The starting design is a 75-residue helical minibinder set against the strands and neighbouring loops of a YceI-like domain-containing protein from Flavobacteriales. All structures and binding effects described here are computed, not measured.

Target sequence: MIKNLKTVWLATFVLLSSFSIKAQQKYQTREGVIAVIGSHMDSIVTASSNHLSVLINYETAEIGLSLDPTTLHTETDSLNVILINSSLKPVILKGKLNIPYVNTLEHPDQKLNFTAQLSMNKIIKIIYVNGELKHVAGSEIFSSLLTLNFKLQLKDFQIVVPEGWSDEITIQIYQAMLSK

Starting design: SVRDIVSARLRQIYAAEGGRLSFERAIKLLQEKPEAKRAFLALIREYGNDAFNFVRDFVMYGPAALDRFEFRRPQ

Predicted starting complex, target first:
């Protein structure tokens, strides 16, 4: 009786400890800022969201991003109505950074150049991403500031743009302050 | 240079708006002056995404970023 109960409690404690260790290696935000930059004729048009989800596993350098497109807004009320009523599913990016791990001992700024899978409109494409991971000094809450940028072509995702709009979209991710 | 024209406009915007400037608003206000808009479009033509990185760094770090940014040719 007592022998088997002690073994069960020990195994349970070891399993719970394992979850805690893995969670400590993941840093995230749900309030990352993303700008979606397009052009219409001779004008630059931007939409942004401050609800970008970012998760980085510091041990494996794996990165995930998630954006709900209905959180995008512009400085134009009529475009905001279209964005809010969008039926687009969350846009997902998954990749591995071009560093073996995120260095928390020396806190260097780490330049990022990597490929990732972008899932949008039920289509997955490989994209090339540039960015930087900067240490945030003097904060008890935030570990790092992430910036990323890349381009995409909407036609690669079978998205047809109206006349006068460029097919090329530039993405800027900034103010992504990562914390445990 | 087109960089100097864009930088001068961004400094005017910073002085008028202060520390609450978003990337969207910077891009909008930059384009409200025709000379600055033409210069910005030329900067995009020459440097591609680095033109947007230039404005982003300005928004994130303030006017000091305008002097230290290093443009690269598009890949």
């Amino acid at each position: 009786m007592i022998k088997n109960l002690k073994t069960v409690w020990l195994a349970t404690f070891v399993l719970l400890s394992s979850f805690s260790i893995k969670a400590q290696q993941k840093y995230q935000t749900r309030e990352g800022v993303i700008a979606v930059i397009g052009s219409h004729m001779d004008s630059i048009v931007t939409a942004s969201s401050n609800h970008l989800s970012v998760l980085i596993n510091y041990e494996t350098a794996e990165i995930g991003l998630s954006l709900d497109p209905t959180t995008l807004h512009t400085e134009t009320d009529s475009l905001n109505v279209i964005l809010i009523n969008s039926s687009l599913k969350p846009v997902i990016l998954k990749g591995k950074l071009n560093i073996p791990y995120v260095n928390t001992l020396e806190h260097p700024d780490q330049k990022l150049n990597f490929t990732a899978q972008l899932s949008m409109n039920k289509i997955i494409k490989i994209i090339y991403v540039n960015g930087e991971l900067k240490h945030v000094a003097g904060s008890e809450i935030f570990s790092s500031l992430l910036t990323l940028n890349f381009k995409l072509q909407l036609k690669d995702f079978q998205i047809v743009v109206p006349e006068g709009w460029s097919d090329e979209i530039t993405i800027q991710i900034y103010q992504a302050m990562l914390s445990k | 240079s087109v960089r100097d024209i864009v930088s001068a406009r961004l400094r005017q915007i910073y002085a008028a708006e202060g520390g609450r400037l978003s990337f969207e608003r910077a891009i909008k206000l930059l384009q409200e002056k025709p000379e600055a808009k033409r210069a910005f479009l030329a900067l995009i033509r020459e440097y591609g995404n680095d033109a947007f990185n230039f404005v982003r760094d300005f928004v994130m770090y303030g006017p000091a970023a305008l002097d230290r940014f290093e443009f690269r040719r598009p890949q």

Binder helix 2 lies along target I44, T46 and S48, with its F23 reaching target A35, I37 and Y174 and its K28 pairing with target E75. Helix 3 meets target D42, S43 and I44. Helix 4 covers a patch that includes target T147, N149, Q172 and Y174.

## Variant 1: F52L

Binder F52, in helix 4, rests against target I37, I44, T170 and Q172. With leucine here, the design ranks about the same. L52 keeps only target I37, and binder F23 trades its partners for target T46. A smaller hydrophobic residue seems adequate, but the starting design remains the working design.

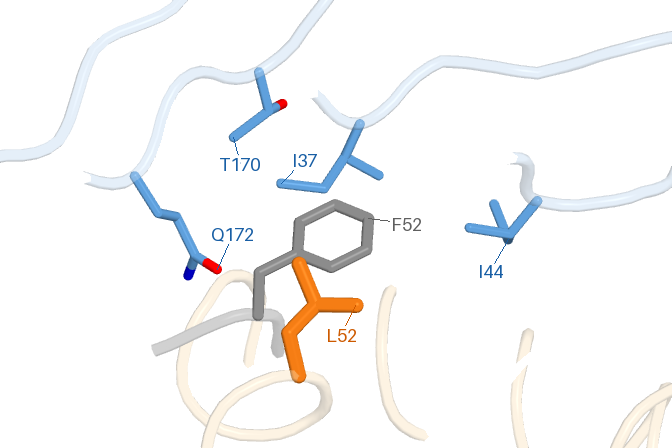
F52L, with the old side chain in gray, the new one in orange and target I37, I44, T170 and Q172 in blue. Dashes in these pictures mark polar contacts in a single prediction; the text goes by what most predictions agree on, which may be fewer bonds.

## Variant 2: E24M+L41D

In helix 2, binder E24 contacts target T46 and hydrogen-bonds to S48; in helix 3, L41 covers target I44. The variant is a far poorer predicted binder and cannot be placed reliably on the target. Losing a hydrogen bond or putting a charge beside a hydrophobic side chain could each be responsible.

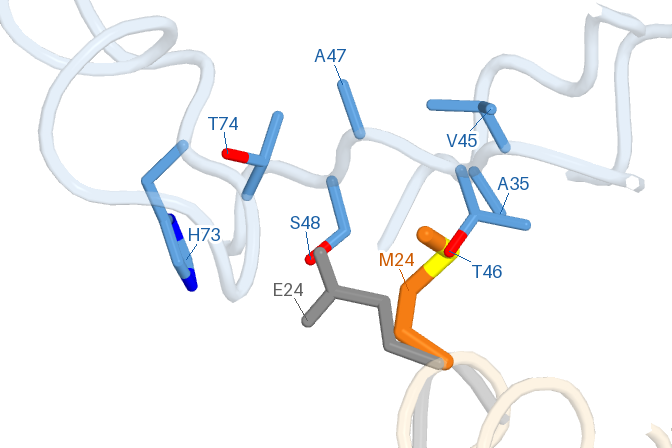
E24M, with the variant overlaid on the earlier design's pose, near target T46, A47, S48 and H73.

## Variant 3: N53T

Binder N53, in helix 4, hydrogen-bonds to target Q172. The predicted effect of threonine is positive. T53 keeps that bond, and binder R56 gains packing against target T147 and Q172. The compact hydroxyl side chain may let the arginine, one helical turn away, settle more closely. N53T enters the working design.

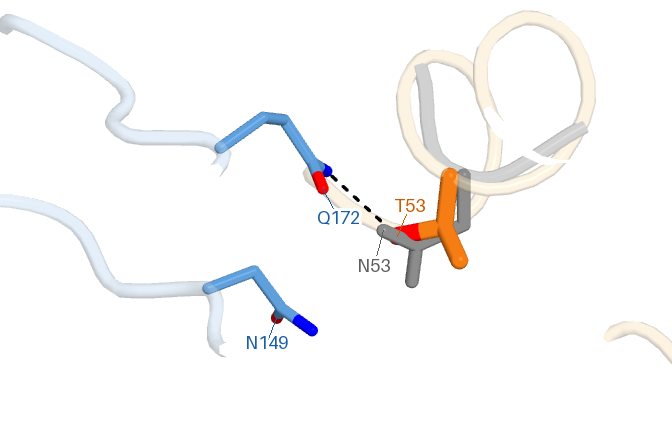
N53T beside target N149 and Q172.

## Variant 4: R56A

Binder R56 stretches from helix 4 across target T147, Q172 and Y174, with a hydrogen bond to Q172. Cutting it to alanine ranks worse. A56 reaches only target Y174, while binder N49 and F52 lose interactions with target Q172. The long side chain probably provides both polar contact and support for its neighbours, and R56 stays.

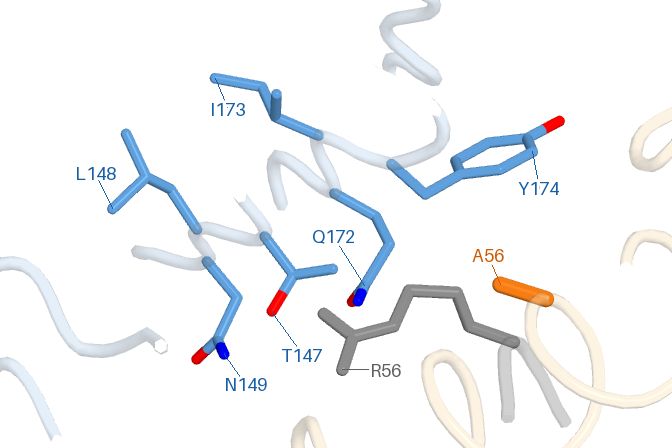
R56A facing target T147, N149, Q172 and Y174.

## Variant 5: Q31K+Y61L

Binder Q31, in helix 2, lies against target I44 and hydrogen-bonds to its backbone; Y61, in helix 4, just grazes target K134 and L145. Together the edits have a strongly negative predicted effect, and no dependable pose emerges. Lysine cannot accept a hydrogen bond as glutamine can, which may matter, though a cost from Y61L cannot be excluded.

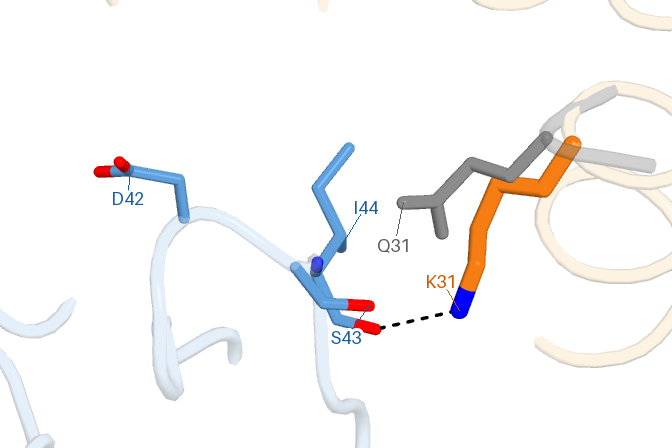
Q31K near target D42, S43 and I44.

## Variant 6: K37R+T53L

In the working design, K37 of helix 3 hydrogen-bonds to target S43, and T53 to target Q172. This pair of edits ranks far worse. R37 only brushes target D42 and S43, L53 scarcely reaches target Q172, and binder R56 loses its hold on that glutamine. Leucine has no polar group to replace the hydroxyl, and disruption at both polar sites plausibly adds up.

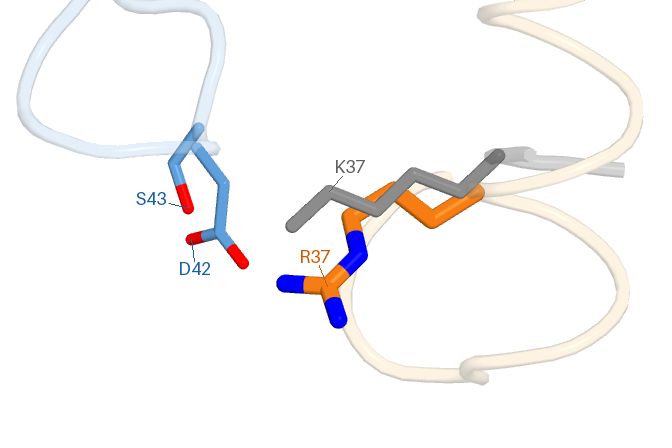
K37R, from the paired edit, beside target D42 and S43.

## Variant 7: Q31V

This edit changes only binder Q31, the hydrogen-bond partner of the target I44 backbone. The result is a far poorer predicted binder. V31 hardly meets target I44, binder I44 loses contact with that same residue, and binder K37 loses its bond to target S43. Short, nonpolar valine cannot replace an amide that appears to hold this edge of the interface in place.

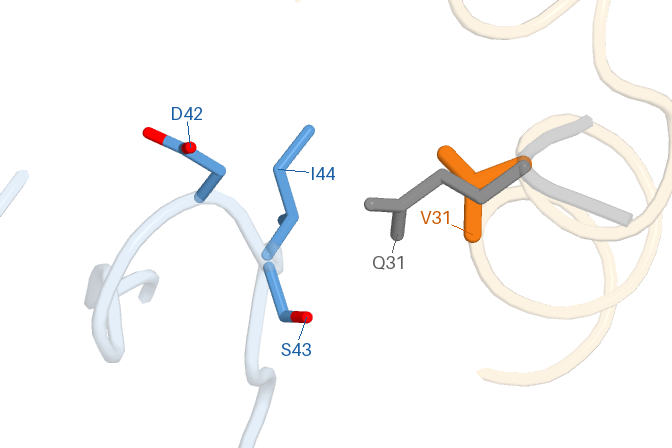
Q31V alongside target D42, S43 and I44.

## Variant 8: N49D

Binder N49, in helix 4, hydrogen-bonds to target N149 and Q172 and also touches T170. Aspartate leaves the ranking essentially unchanged. D49 gives up those partners for a salt bridge with target K151, apparently an even exchange. The working design keeps N49.

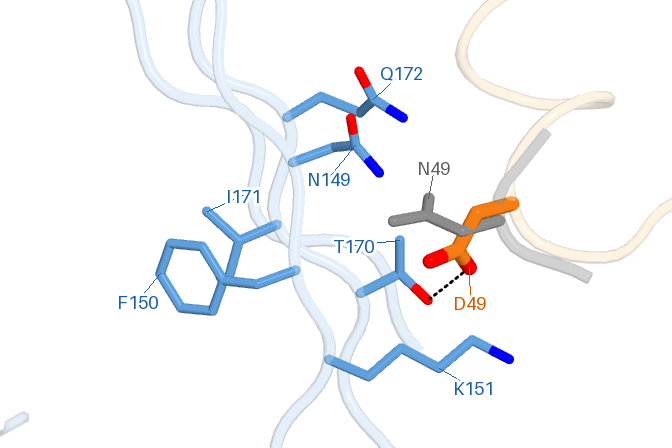
N49D among target N149, K151, T170 and Q172.

## Variant 9: K37R

Binder K37, bonded to target S43, now becomes arginine with no accompanying edit. The predicted effect is negative. R37 hydrogen-bonds to the backbone of target D42 instead. Since the charge is conserved, lysine's shape and its bond to target S43 seem to matter. The drop is smaller than in variant 6, suggesting that T53L adds a cost there.

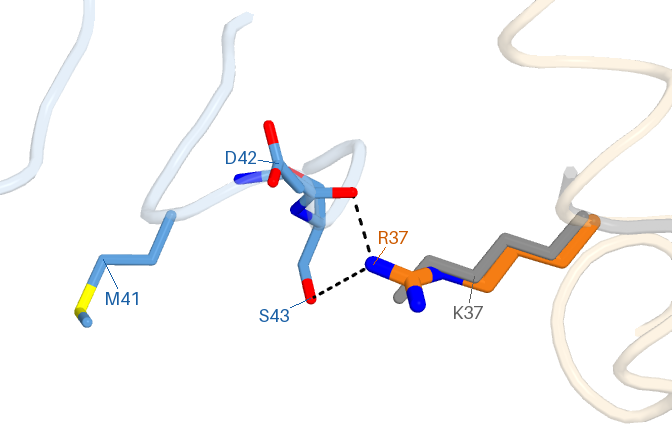
K37R near target M41, D42 and S43.

## Variant 10: K37W+Y61F

Binder K37 supplies the bond to target S43, while Y61 sits at the fringe near target K134 and L145. With both replaced, the design ranks far worse and has no trustworthy placement. A bulky, uncharged indole probably suits the polar target D42 and S43 poorly, but its effect is not separated from that of removing the tyrosine hydroxyl.

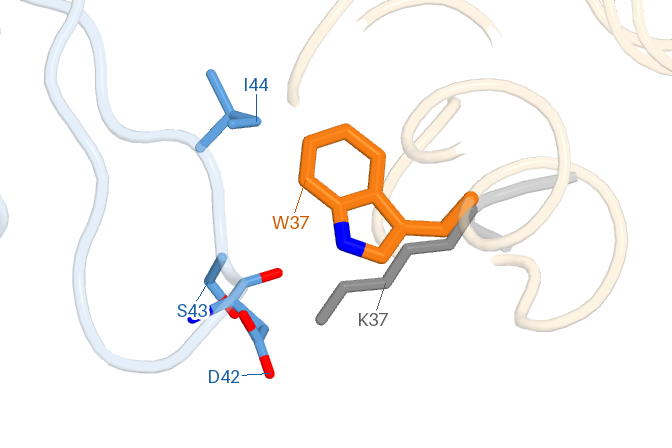
K37W, with the variant superimposed on the earlier design's pose, beside target D42, S43 and I44.

## Variant 11: I44Y

Binder I44, in helix 3, presses against the target's own I44. Tyrosine makes a poorer predicted binder. Y44 leaves that contact and hydrogen-bonds to target E168, while binder F40 now meets target I44. The new polar bond apparently does not repay the hydrophobic packing lost at this position.

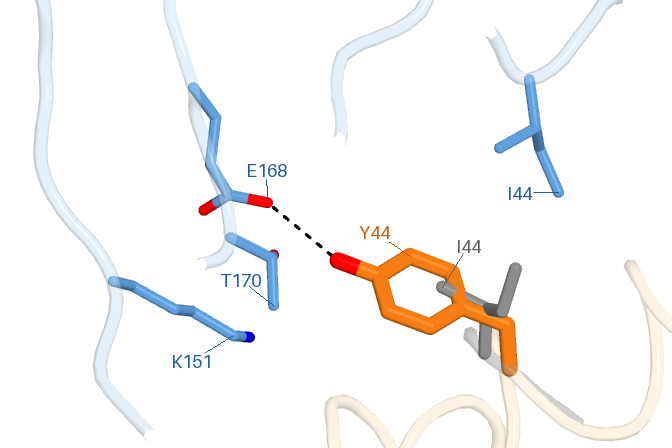
Binder I44Y with target I44, K151, E168 and T170.

## Variant 12: I44W

The same binder isoleucine, in contact with target I44, becomes tryptophan. The predicted effect is about neutral. W44 keeps target I44 and adds S39, and binder F40 again joins in. Compared with tyrosine, this suggests that bulk is tolerated if the hydrophobic contact survives. The edit is not carried forward.

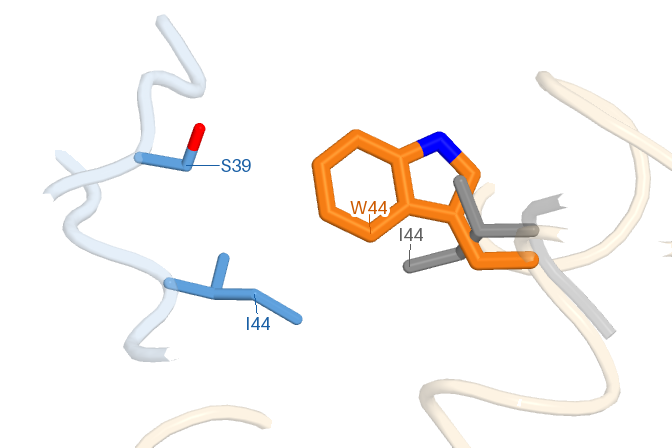
Binder I44W against target S39 and I44.

## Variant 13: I44D+R56E

Binder I44 covers target I44, and binder R56 spans target T147, Q172 and Y174. Making both acidic has a large negative predicted effect. D44 swaps its packing for a salt bridge with target K151, and E56 still touches target Q172 and Y174 but makes no hydrogen bond. Binder K28, K37 and N49 also lose polar links. The new ion pair likely cannot offset such widespread losses, whichever edit causes them.

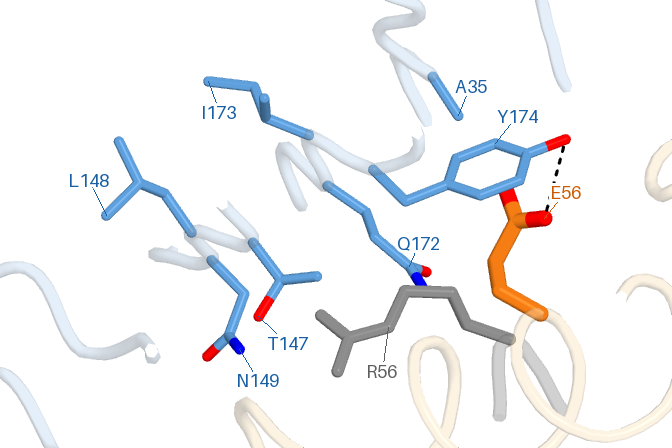
R56E facing target T147, N149, Q172 and Y174.

## Variant 14: F52L+M60L

In helix 4, binder F52 contacts target I37, I44, T170 and Q172, and M60 lies on target L145, T147 and Y174. The double leucine variant ranks worse. L52 retains target I37 and T170, L60 touches target Y174 and Q175, and binder R56 loses packing on target T147 and Q172. F52L alone is neutral in the starting design, so the cost may come from M60L or from thinning this helix's packing at both places.

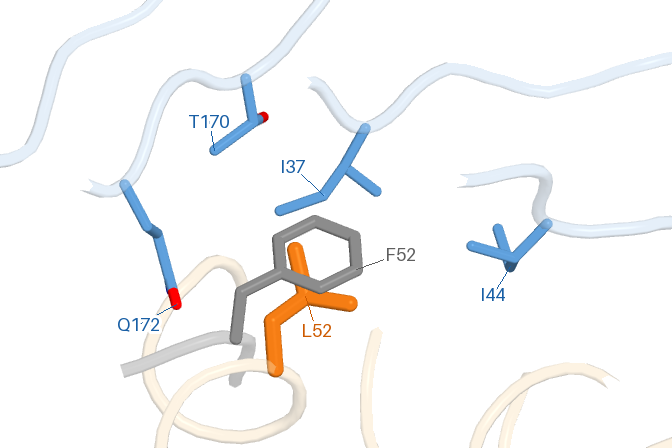
F52L, from the paired edit, with target I37, I44, T170 and Q172.

## Variant 15: E24N+M60L

Binder E24 touches target T46 and hydrogen-bonds to S48, while M60 covers target L145, T147 and Y174. This variant is a better predicted binder. N24 hydrogen-bonds to target T46, S48 and the backbone of H73, and fits against T46 and A47. L60 again meets target Y174 and Q175, and binder K28 loses its salt bridge with target E75. The short amide, both donor and acceptor, plausibly suits this hydroxyl-rich site, though neither edit is tested alone. Both enter the working design.

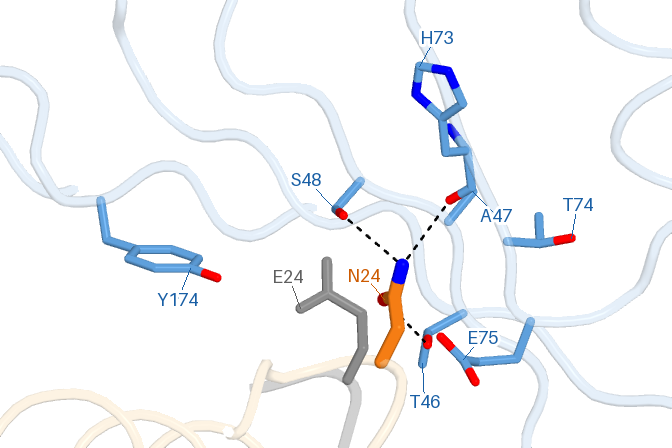
E24N among target T46, A47, S48, H73 and E75.

## The final design

The best design overall is variant 15, carrying E24N+N53T+M60L. It ranks far better than the start, and its interface is predicted with confidence.

Final sequence: SVRDIVSARLRQIYAAEGGRLSFNRAIKLLQEKPEAKRAFLALIREYGNDAFTFVRDFVLYGPAALDRFEFRRPQ

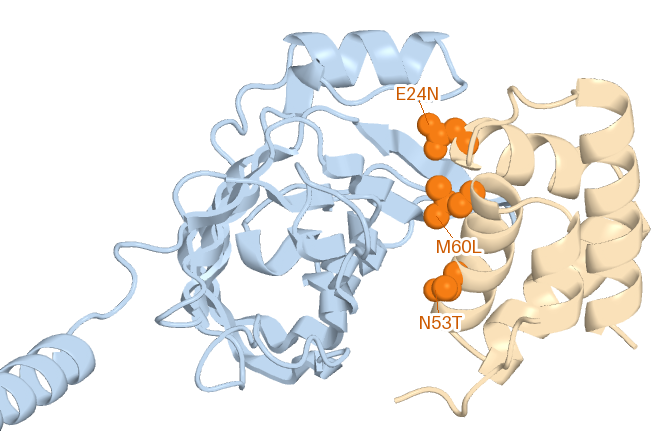
The whole final complex, with the target in pale blue, the binder in pale orange and the side chains changed by E24N+N53T+M60L as orange spheres.

## What this target wants

The predictions favor hydrophobic cover over target I37 and I44, supplied by binder F23, I27, F40, L41, I44 and F52. Leucine at binder position 52 and tryptophan at 44 are each tolerated as single edits, whereas tyrosine at 44 is disfavored. Variants that put aspartate into this patch fare very poorly, though each carries another edit.

Around that patch, they favor polar side chains of the right reach. The clearest cases are binder Q31 for the target I44 backbone, K37 for target S43, and R56 for target Q172 and Y174. Small nonpolar replacements at binder positions 31 and 56 are best avoided, and even arginine falls short at 37. Threonine is preferred at binder position 53, while 49 accepts asparagine or aspartate. Binder N24, facing target T46, S48 and H73, is favored together with L60, but pairing L60 with L52 is not. In these models, a new salt bridge or hydrogen bond brings no gain when the side chain abandons its existing partners to make it.